Substitutions in a nanobody against a regulator of nucleoside diphosphate kinase

The nanobody covers a largely hydrophobic surface on the regulator of nucleoside diphosphate kinase from Rubripirellula obstinata, made of loops, short helical stretches and neighboring strands. All structures and all gains or losses in binding described here come from computation, with no measurement to confirm them.

Target sequence: MLPDIITMNSTIELIDLDRDESETLTLVYPDEASSAEGKLSILSPLGSELLGRRVGESVTLHLLQRETRKRVQKVAFQPERVGAFNL

Starting nanobody: QVQLVESGGRLVQTGGSLRLSCAASGDTFSLYAMGWFRQAPGKEREFVAAILRSNGRTYYADSVAGRFTISRDNAKNTVALQMNSLKPEDTAIYYCAAANVLDSISLKWYWGQGTQVTVSS

Predicted complex (target, then binder):
Amino acid sequence: MLPDIITMNSTIELIDLDRDESETLTLVYPDEASSAEGKLSILSPLGSELLGRRVGESVTLHLLQRETRKRVQKVAFQPERVGAFNL
Amino acid sequence: QVQLVESGGRLVQTGGSLRLSCAASGDTFSLYAMGWFRQAPGKEREFVAAILRSNGRTYYADSVAGRFTISRDNAKNTVALQMNSLKPEDTAIYYCAAANVLDSISLKWYWGQGTQVTVSS
Repeated sequence: MLPDIITMNSTIELIDLDRDESETLTLVYPDEASSAEGKLSILSPLGSELLGRRVGESVTLHLLQRETRKRVQKVAFQPERVGAFNL
Repeated sequence: QVQLVESGGRLVQTGGSLRLSCAASGDTFSLYAMGWFRQAPGKEREFVAAILRSNGRTYYADSVAGRFTISRDNAKNTVALQMNSLKPEDTAIYYCAAANVLDSISLKWYWGQGTQVTVSS
């Protein structure tokens, strides 16, 4: 059964509603963040708005006098993380 | 610029408790978040806990969830980390951190000098 709620380590497909472009991101803790790897920090403005959202929901950010609108298109099954969380 | 000063690190026994605190000064009016990272010898710095200024939401690394509690005095730009049920694996230099927003996905982090926490058997 596929998850439809964004949790930590979810891989998320977002559609930018203004540019009609999609992107895939994984929601991570701040020390794992990397734009080159598509790893979005939970503490970022976008990341903090995504946690707990469901497929089909949209987020709107008003930040630095700009508006960013994204819709959650897909949430992939979260793989188990062995090394980073075995403490 | 933002300056962060930590205090409270010391040697404690396994199972013990310790409270760290951190004060921010300088250009603190636009701070988005404050929190804690730690670095054990030979390892990369890792996230421990953070609290957002606007809504007070807290975030914890899985390794400390349920044992550590972050709190913030909104009026004073201070943050504290209550550490309970300490384990030898918690031994590290603990860095206070603060963040400003750069854009919707990026933060600018400021760092304190670090305070040593050592947990013995």

Numbering is sequential along each chain, without an antibody scheme. Initially, all three CDRs gather around the target's Leu43, CDR3 extends toward target Leu40, Leu46 and Leu63, and the framework meets target Tyr29, Pro30 and Asp31. Each step makes substitutions in the incumbent, the best nanobody so far, and is compared with it.

Step 1. Tyr32His/Leu52Asp/Ile105Tyr. Tyr32 hydrogen-bonds to the backbone of target Leu43 and rests against Leu43 and Pro45. Leu52 grazes target Leu43 and Ser48, while Ile105 lies on Leu40 and Leu46. The variant ranks better and becomes the incumbent. His32 keeps only the hydrogen bond, and Asp52 stays peripheral. Tyr105 adds packing with target Glu23 and Leu25 and hydrogen bonds to Glu23 and Lys70. Elsewhere, binder Ala33 gains target Leu43, Trp109 gains Pro30, and Asp62 loses its bond to Tyr29. The tyrosine's reach plausibly helps, though the three substitutions are not separated.

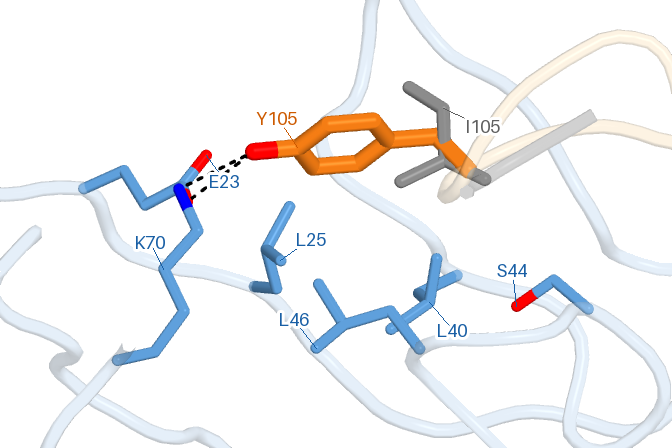
Ile105Tyr among target Glu23, Leu25, Leu40, Leu46 and Lys70, with the old side chain gray, the new one orange and target residues blue. The close-ups each come from a single predicted structure, whose polar contacts are dashed; some don't hold up in repeat predictions, and the text doesn't count them.

Step 2. Ala33Leu/Tyr105Ala/Ser106Arg. Ala33 sits against target Leu43, Tyr105 spans the leucines and their charged neighbors, and Ser106 brushes Ser44. This combination ranks far worse, and no reliable binding arrangement emerges. Losing the ring or crowding Leu43 could be responsible, but there are no contacts to check.

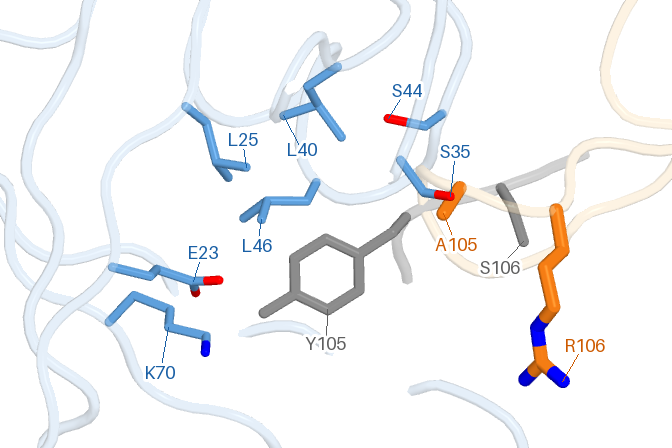
Tyr105Ala/Ser106Arg laid onto the incumbent's pose, near target Glu23, Ser35, Leu40 and Ser44.

Step 3. Ala50Leu/Tyr105Phe/Leu107Pro. Ala50 and Leu107 both touch target Leu43, Leu107 also meets Ser44, and Tyr105 bonds to Glu23 and Lys70. The change is predicted to diminish binding sharply, leaving the nanobody's placement uncertain. Proline may distort CDR3, and leucine may be too bulky at position 50.

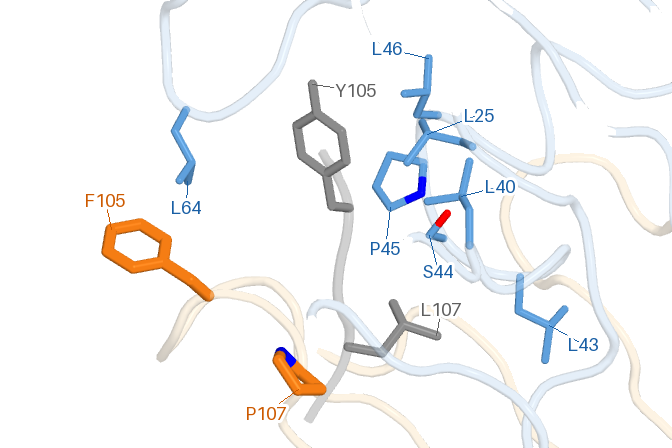
Tyr105Phe/Leu107Pro laid onto the incumbent's pose, near target Leu40, Leu43, Ser44 and Leu46.

Step 4. His32Tyr/Tyr105Ile/Leu107Thr restores two starting residues and shortens a third. His32 bonds to the target's Leu43 backbone, Tyr105 bridges Leu46 and Glu23, and Leu107 covers Leu43 and Ser44. The result ranks far worse, without a dependable model of the complex. Shrinking two CDR3 contacts together may remove too much buried surface.

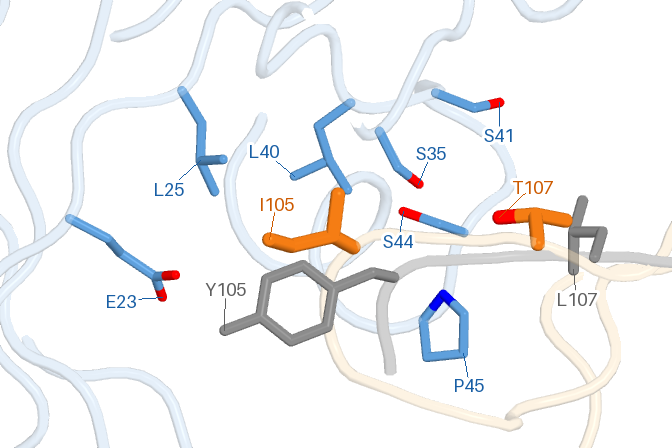
Tyr105Ile/Leu107Thr with target Glu23, Leu25, Leu40 and Ser44.

Step 5. Ala33Asn/Tyr105Leu replaces a methyl group touching target Leu43 and the ring lying across Leu25, Leu40 and Leu46. Predicted binding diminishes greatly, and the complex cannot be modelled with confidence. Asparagine brings a polar group to a hydrophobic contact, while leucine cannot supply the tyrosine's hydrogen bonds; either might matter.

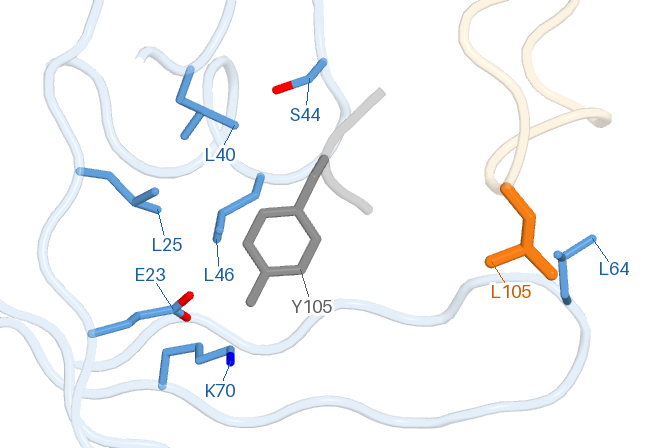
Tyr105Leu laid onto the incumbent's pose, near target Glu23, Leu25, Leu40, Leu46 and Lys70.

Step 6. Asp52Ala/Tyr59Ser/Ser104Gly. Asp52 is marginal to the interface, Tyr59 leans on target Ile42 and Leu43, and Ser104 forms a backbone-to-backbone hydrogen bond with Leu46. The trio ranks far worse and finds no trustworthy position on the target. Serine probably leaves Ile42 uncovered, and glycine may loosen CDR3.

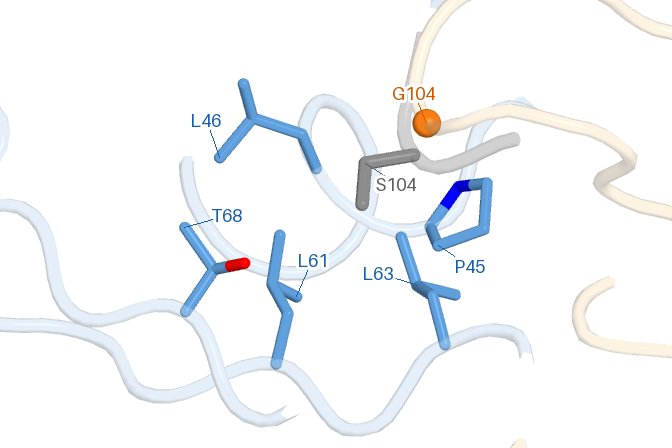
Ser104Gly beside target Pro45, Leu46, Leu61 and Leu63.

Step 7. Ser104Val changes only the residue whose backbone pairs with target Leu46. It is predicted to boost binding and is carried forward. Val104 preserves that hydrogen bond and adds contact with target Leu61 and Leu63. The likely reason is that a small, branched hydrocarbon covers these leucines better than a polar serine does.

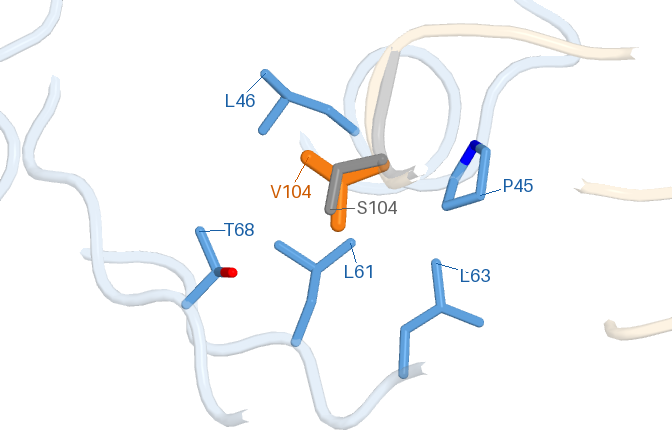
Ser104Val beside target Pro45, Leu46, Leu61 and Leu63.

Step 8. Val101Met/Tyr105His. Val101 rests on target Pro45 and Leu63, and Tyr105 joins three leucines to Glu23 and Lys70. The pair ranks far worse. Met101 keeps the valine's partners, but His105 retains only a hydrogen bond to Glu23 and packing with Leu40. The smaller, more polar ring seems unable to span the site, although methionine may also carry a cost.

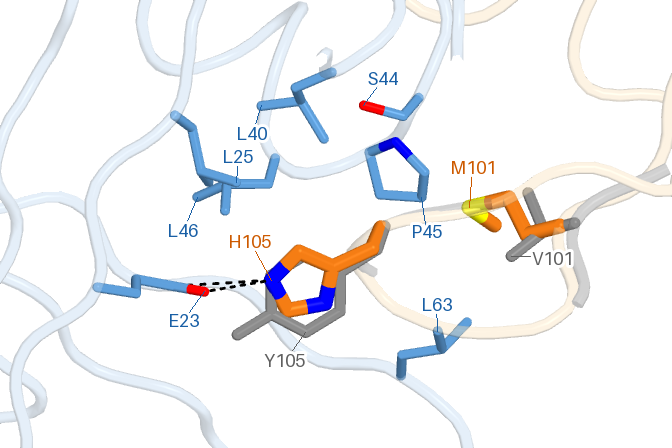
Val101Met/Tyr105His with target Glu23, Leu40, Pro45 and Leu63.

Step 9. Val104Ser/Leu107Thr. Val104 contacts target Leu61 and Leu63 and bonds to Leu46, while Leu107 covers Leu43 and Ser44. Together the substitutions are predicted to diminish binding. Ser104 keeps the backbone bond but loses Leu61 and Leu63, Thr107 only skims its neighbors, and binder Phe37 leaves target Pro30. Undoing step 7 could explain the decline, so the threonine's share is unknown.

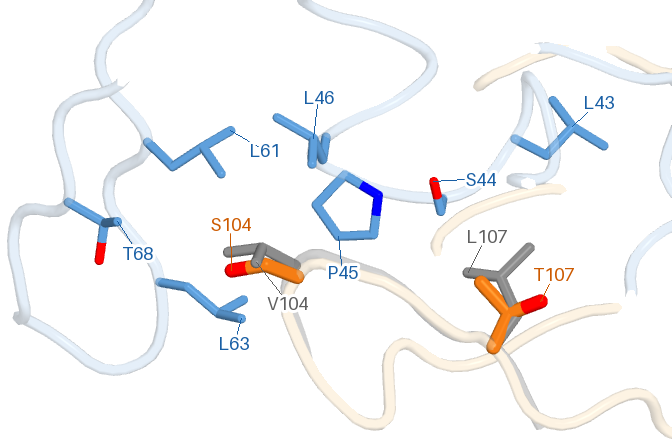
Val104Ser/Leu107Thr with target Leu43, Ser44, Leu46, Leu61 and Leu63.

Step 10. Asp52Ile/Val104Ser/Tyr105Gly. Asp52 grazes target Leu43 and Ser48, and Val104 and Tyr105 hold the surface on either side of Leu46. This variant ranks far worse. Ile52 gains target Leu43 and binder Asp103 gains Leu64, but positions 104 and 105 lose their packing and hydrogen bonds. Binder Ala33 and Phe37 also lose contact. The new hydrophobic contacts apparently cannot replace the grip of CDR3.

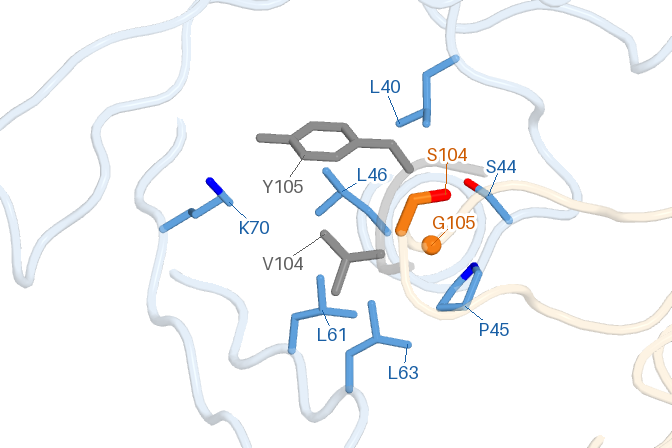
Val104Ser/Tyr105Gly with target Leu40, Leu46, Leu61, Leu63 and Lys70.

Step 11. Asp52Glu/Tyr105Trp enlarges both the aspartate at the edge of target Leu43 and the ring bonded to Glu23 and Lys70. A large drop in binding is predicted. Glu52 remains peripheral. Trp105 lies against target Glu23, Leu25 and Leu40 but loses Leu46 and both hydrogen bonds, and binder Ala33 slips off Leu43. Aromatic bulk alone appears insufficient here.

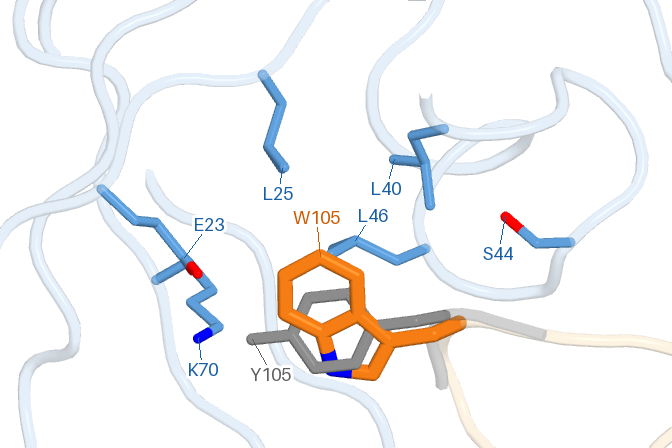
Tyr105Trp with target Glu23, Leu25, Leu40, Leu46 and Lys70.

Step 12. Asn100Ser alters a CDR3 residue with no persistent target contact. It ranks about level with the incumbent, which stays. Ser100 is likewise out of contact, consistent with the neutral result, though binder Phe37 loses target Pro30.

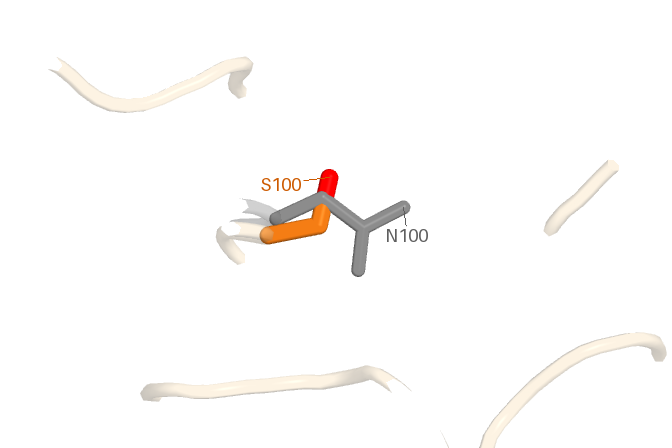
Asn100Ser, with no target residue close enough to be drawn.

Step 13. Arg57Lys/Val101Thr/Asp103Glu. Arg57 hydrogen-bonds to the backbone of target Ser48, Val101 sits on Pro45 and Leu63, and Asp103 brushes those same two residues. The set ranks far worse. Lys57 has no lasting contact, while Thr101 and Glu103 keep their predecessors' partners. Binder Leu102 gains target Leu64 and Val104 gains packing with Pro45 and Leu46, but Ala33 loses Leu43. The missing arginine bond is a plausible cause, as is threonine's hydroxyl in a hydrophobic spot.

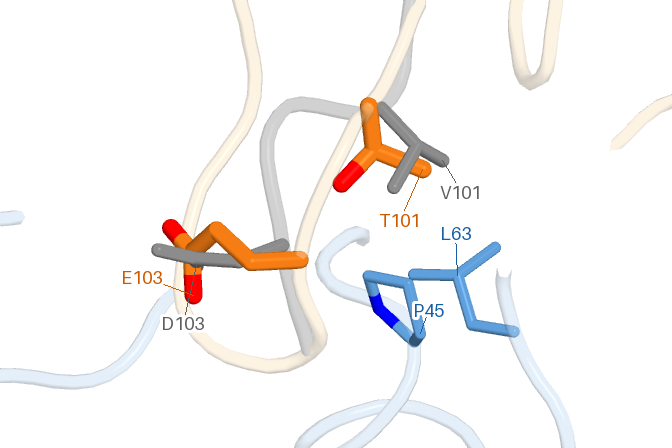
Val101Thr/Asp103Glu beside target Pro45 and Leu63.

Step 14. Asp52Leu/Tyr105Gly/Trp109Asp. Asp52 lies at the fringe of the site, Tyr105 covers target Leu25, Leu40 and Leu46, and Trp109 touches Pro30 and Leu43. These substitutions are predicted to diminish binding severely. Leu52 and Gly105 make only glancing contact, and Asp109 makes none that persists. Removing two aromatic rings probably exposes too much hydrophobic target surface.

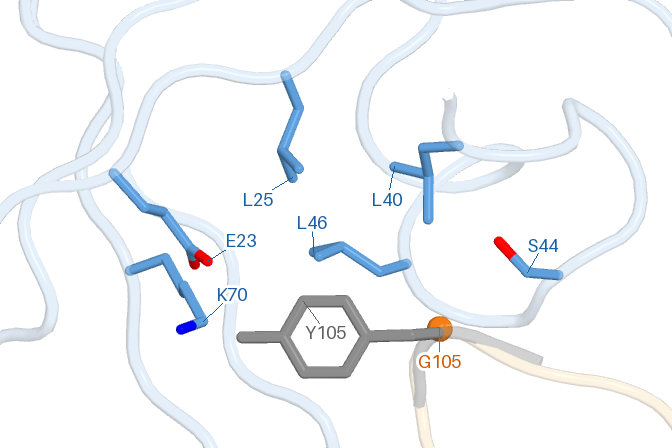
Tyr105Gly with target Glu23, Leu25, Leu40, Leu46 and Lys70.

Step 15. Tyr105Phe removes just the hydroxyl from the residue bonded to target Glu23 and Lys70. The variant ranks worse. Phe105 still lies against Glu23, Leu25, Leu40 and Leu46, but both hydrogen bonds disappear. Because nothing else is substituted, this is the clearest evidence that the hydroxyl contributes to predicted binding.

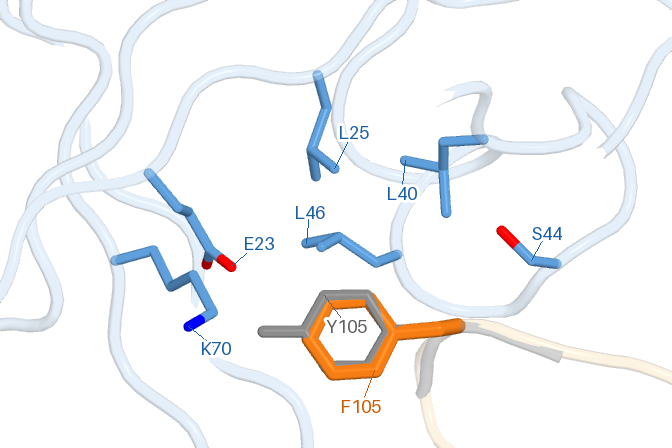
Tyr105Phe with target Glu23, Leu25, Leu40, Leu46 and Lys70.

Step 16. Val104Arg/Leu107Phe. Val104 nestles against target Leu61 and Leu63, and Leu107 against Leu43 and Ser44. With both enlarged, the design ranks far worse and yields no convincing complex. A long, charged side chain may be unsuited to the leucine pair, or phenylalanine may crowd Leu43.

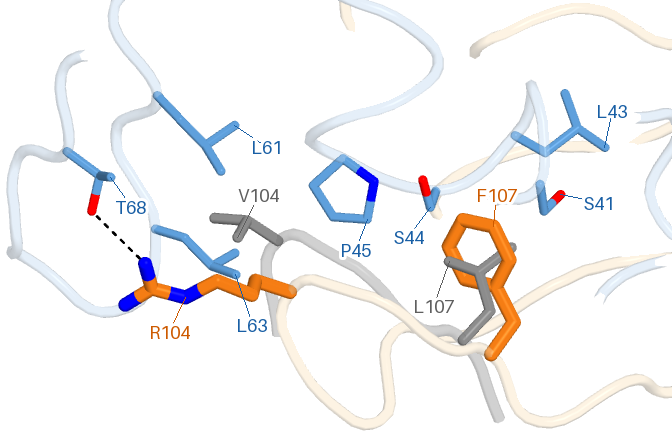
Val104Arg/Leu107Phe with target Leu43, Ser44, Leu61 and Leu63.

Step 17. Leu31Ile/Ser106Asn. Leu31 makes no sustained target contact, and Ser106 only grazes target Ser44. The pair is predicted to boost binding and becomes the incumbent. Ile31 stays out of contact, and Asn106 lightly touches target Ser35. These contacts do not explain the gain.

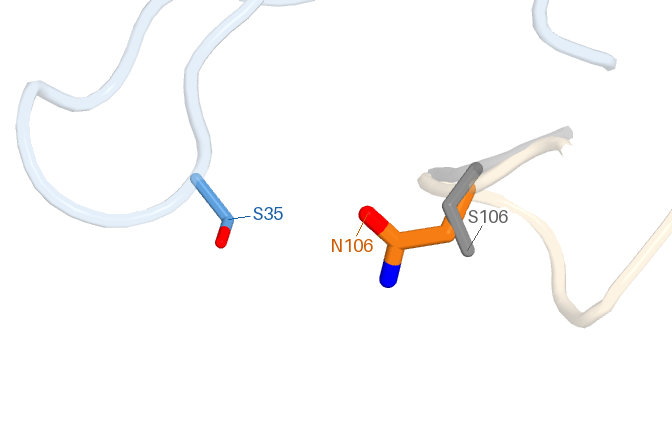
Ser106Asn near target Ser35.

The best design overall is that of step 17, carrying Leu31Ile/Tyr32His/Leu52Asp/Ser104Val/Ile105Tyr/Ser106Asn. It ranks far better than the starting nanobody, and its interface is predicted with confidence.

Final nanobody: QVQLVESGGRLVQTGGSLRLSCAASGDTFSIHAMGWFRQAPGKEREFVAAIDRSNGRTYYADSVAGRFTISRDNAKNTVALQMNSLKPEDTAIYYCAAANVLDVYNLKWYWGQGTQVTVSS

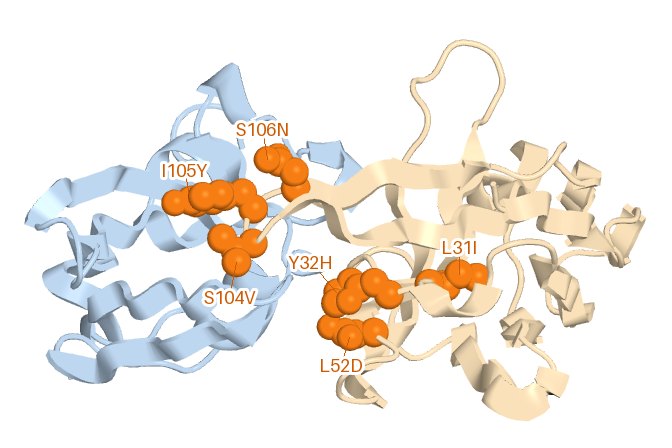
The final complex, with the target pale blue, the nanobody pale orange and side chains that differ from the start shown as orange spheres.

The predictions favor a binder that covers this target's exposed leucines and makes hydrogen bonds at their edges. The best-supported choices are in CDR3. Position 105 favors tyrosine, with its ring on target Leu25, Leu40 and Leu46 and its hydroxyl reaching Glu23 and Lys70. Position 104 favors a compact hydrophobic residue such as valine, which meets target Leu61 and Leu63 while its backbone pairs with Leu46.

Around target Leu43, the favored design keeps small Ala33 and Ala50 alongside larger Tyr59, Leu107 and Trp109. His32 and Arg57 bond to the target backbone at Leu43 and Ser48, Val101 covers Pro45 and Leu63, and framework Phe37 and Phe47 cover Pro30 and Asp31. None of these positions is varied alone, so their individual requirements are less certain.

The predictions argue against removing the hydroxyl at 105 or returning to serine at 104. With less certainty, they also disfavor other ring sizes at 105, a long charged residue at 104, extra bulk at 33 or 50, and polar replacements for the hydrophobic side chains surrounding target Leu43.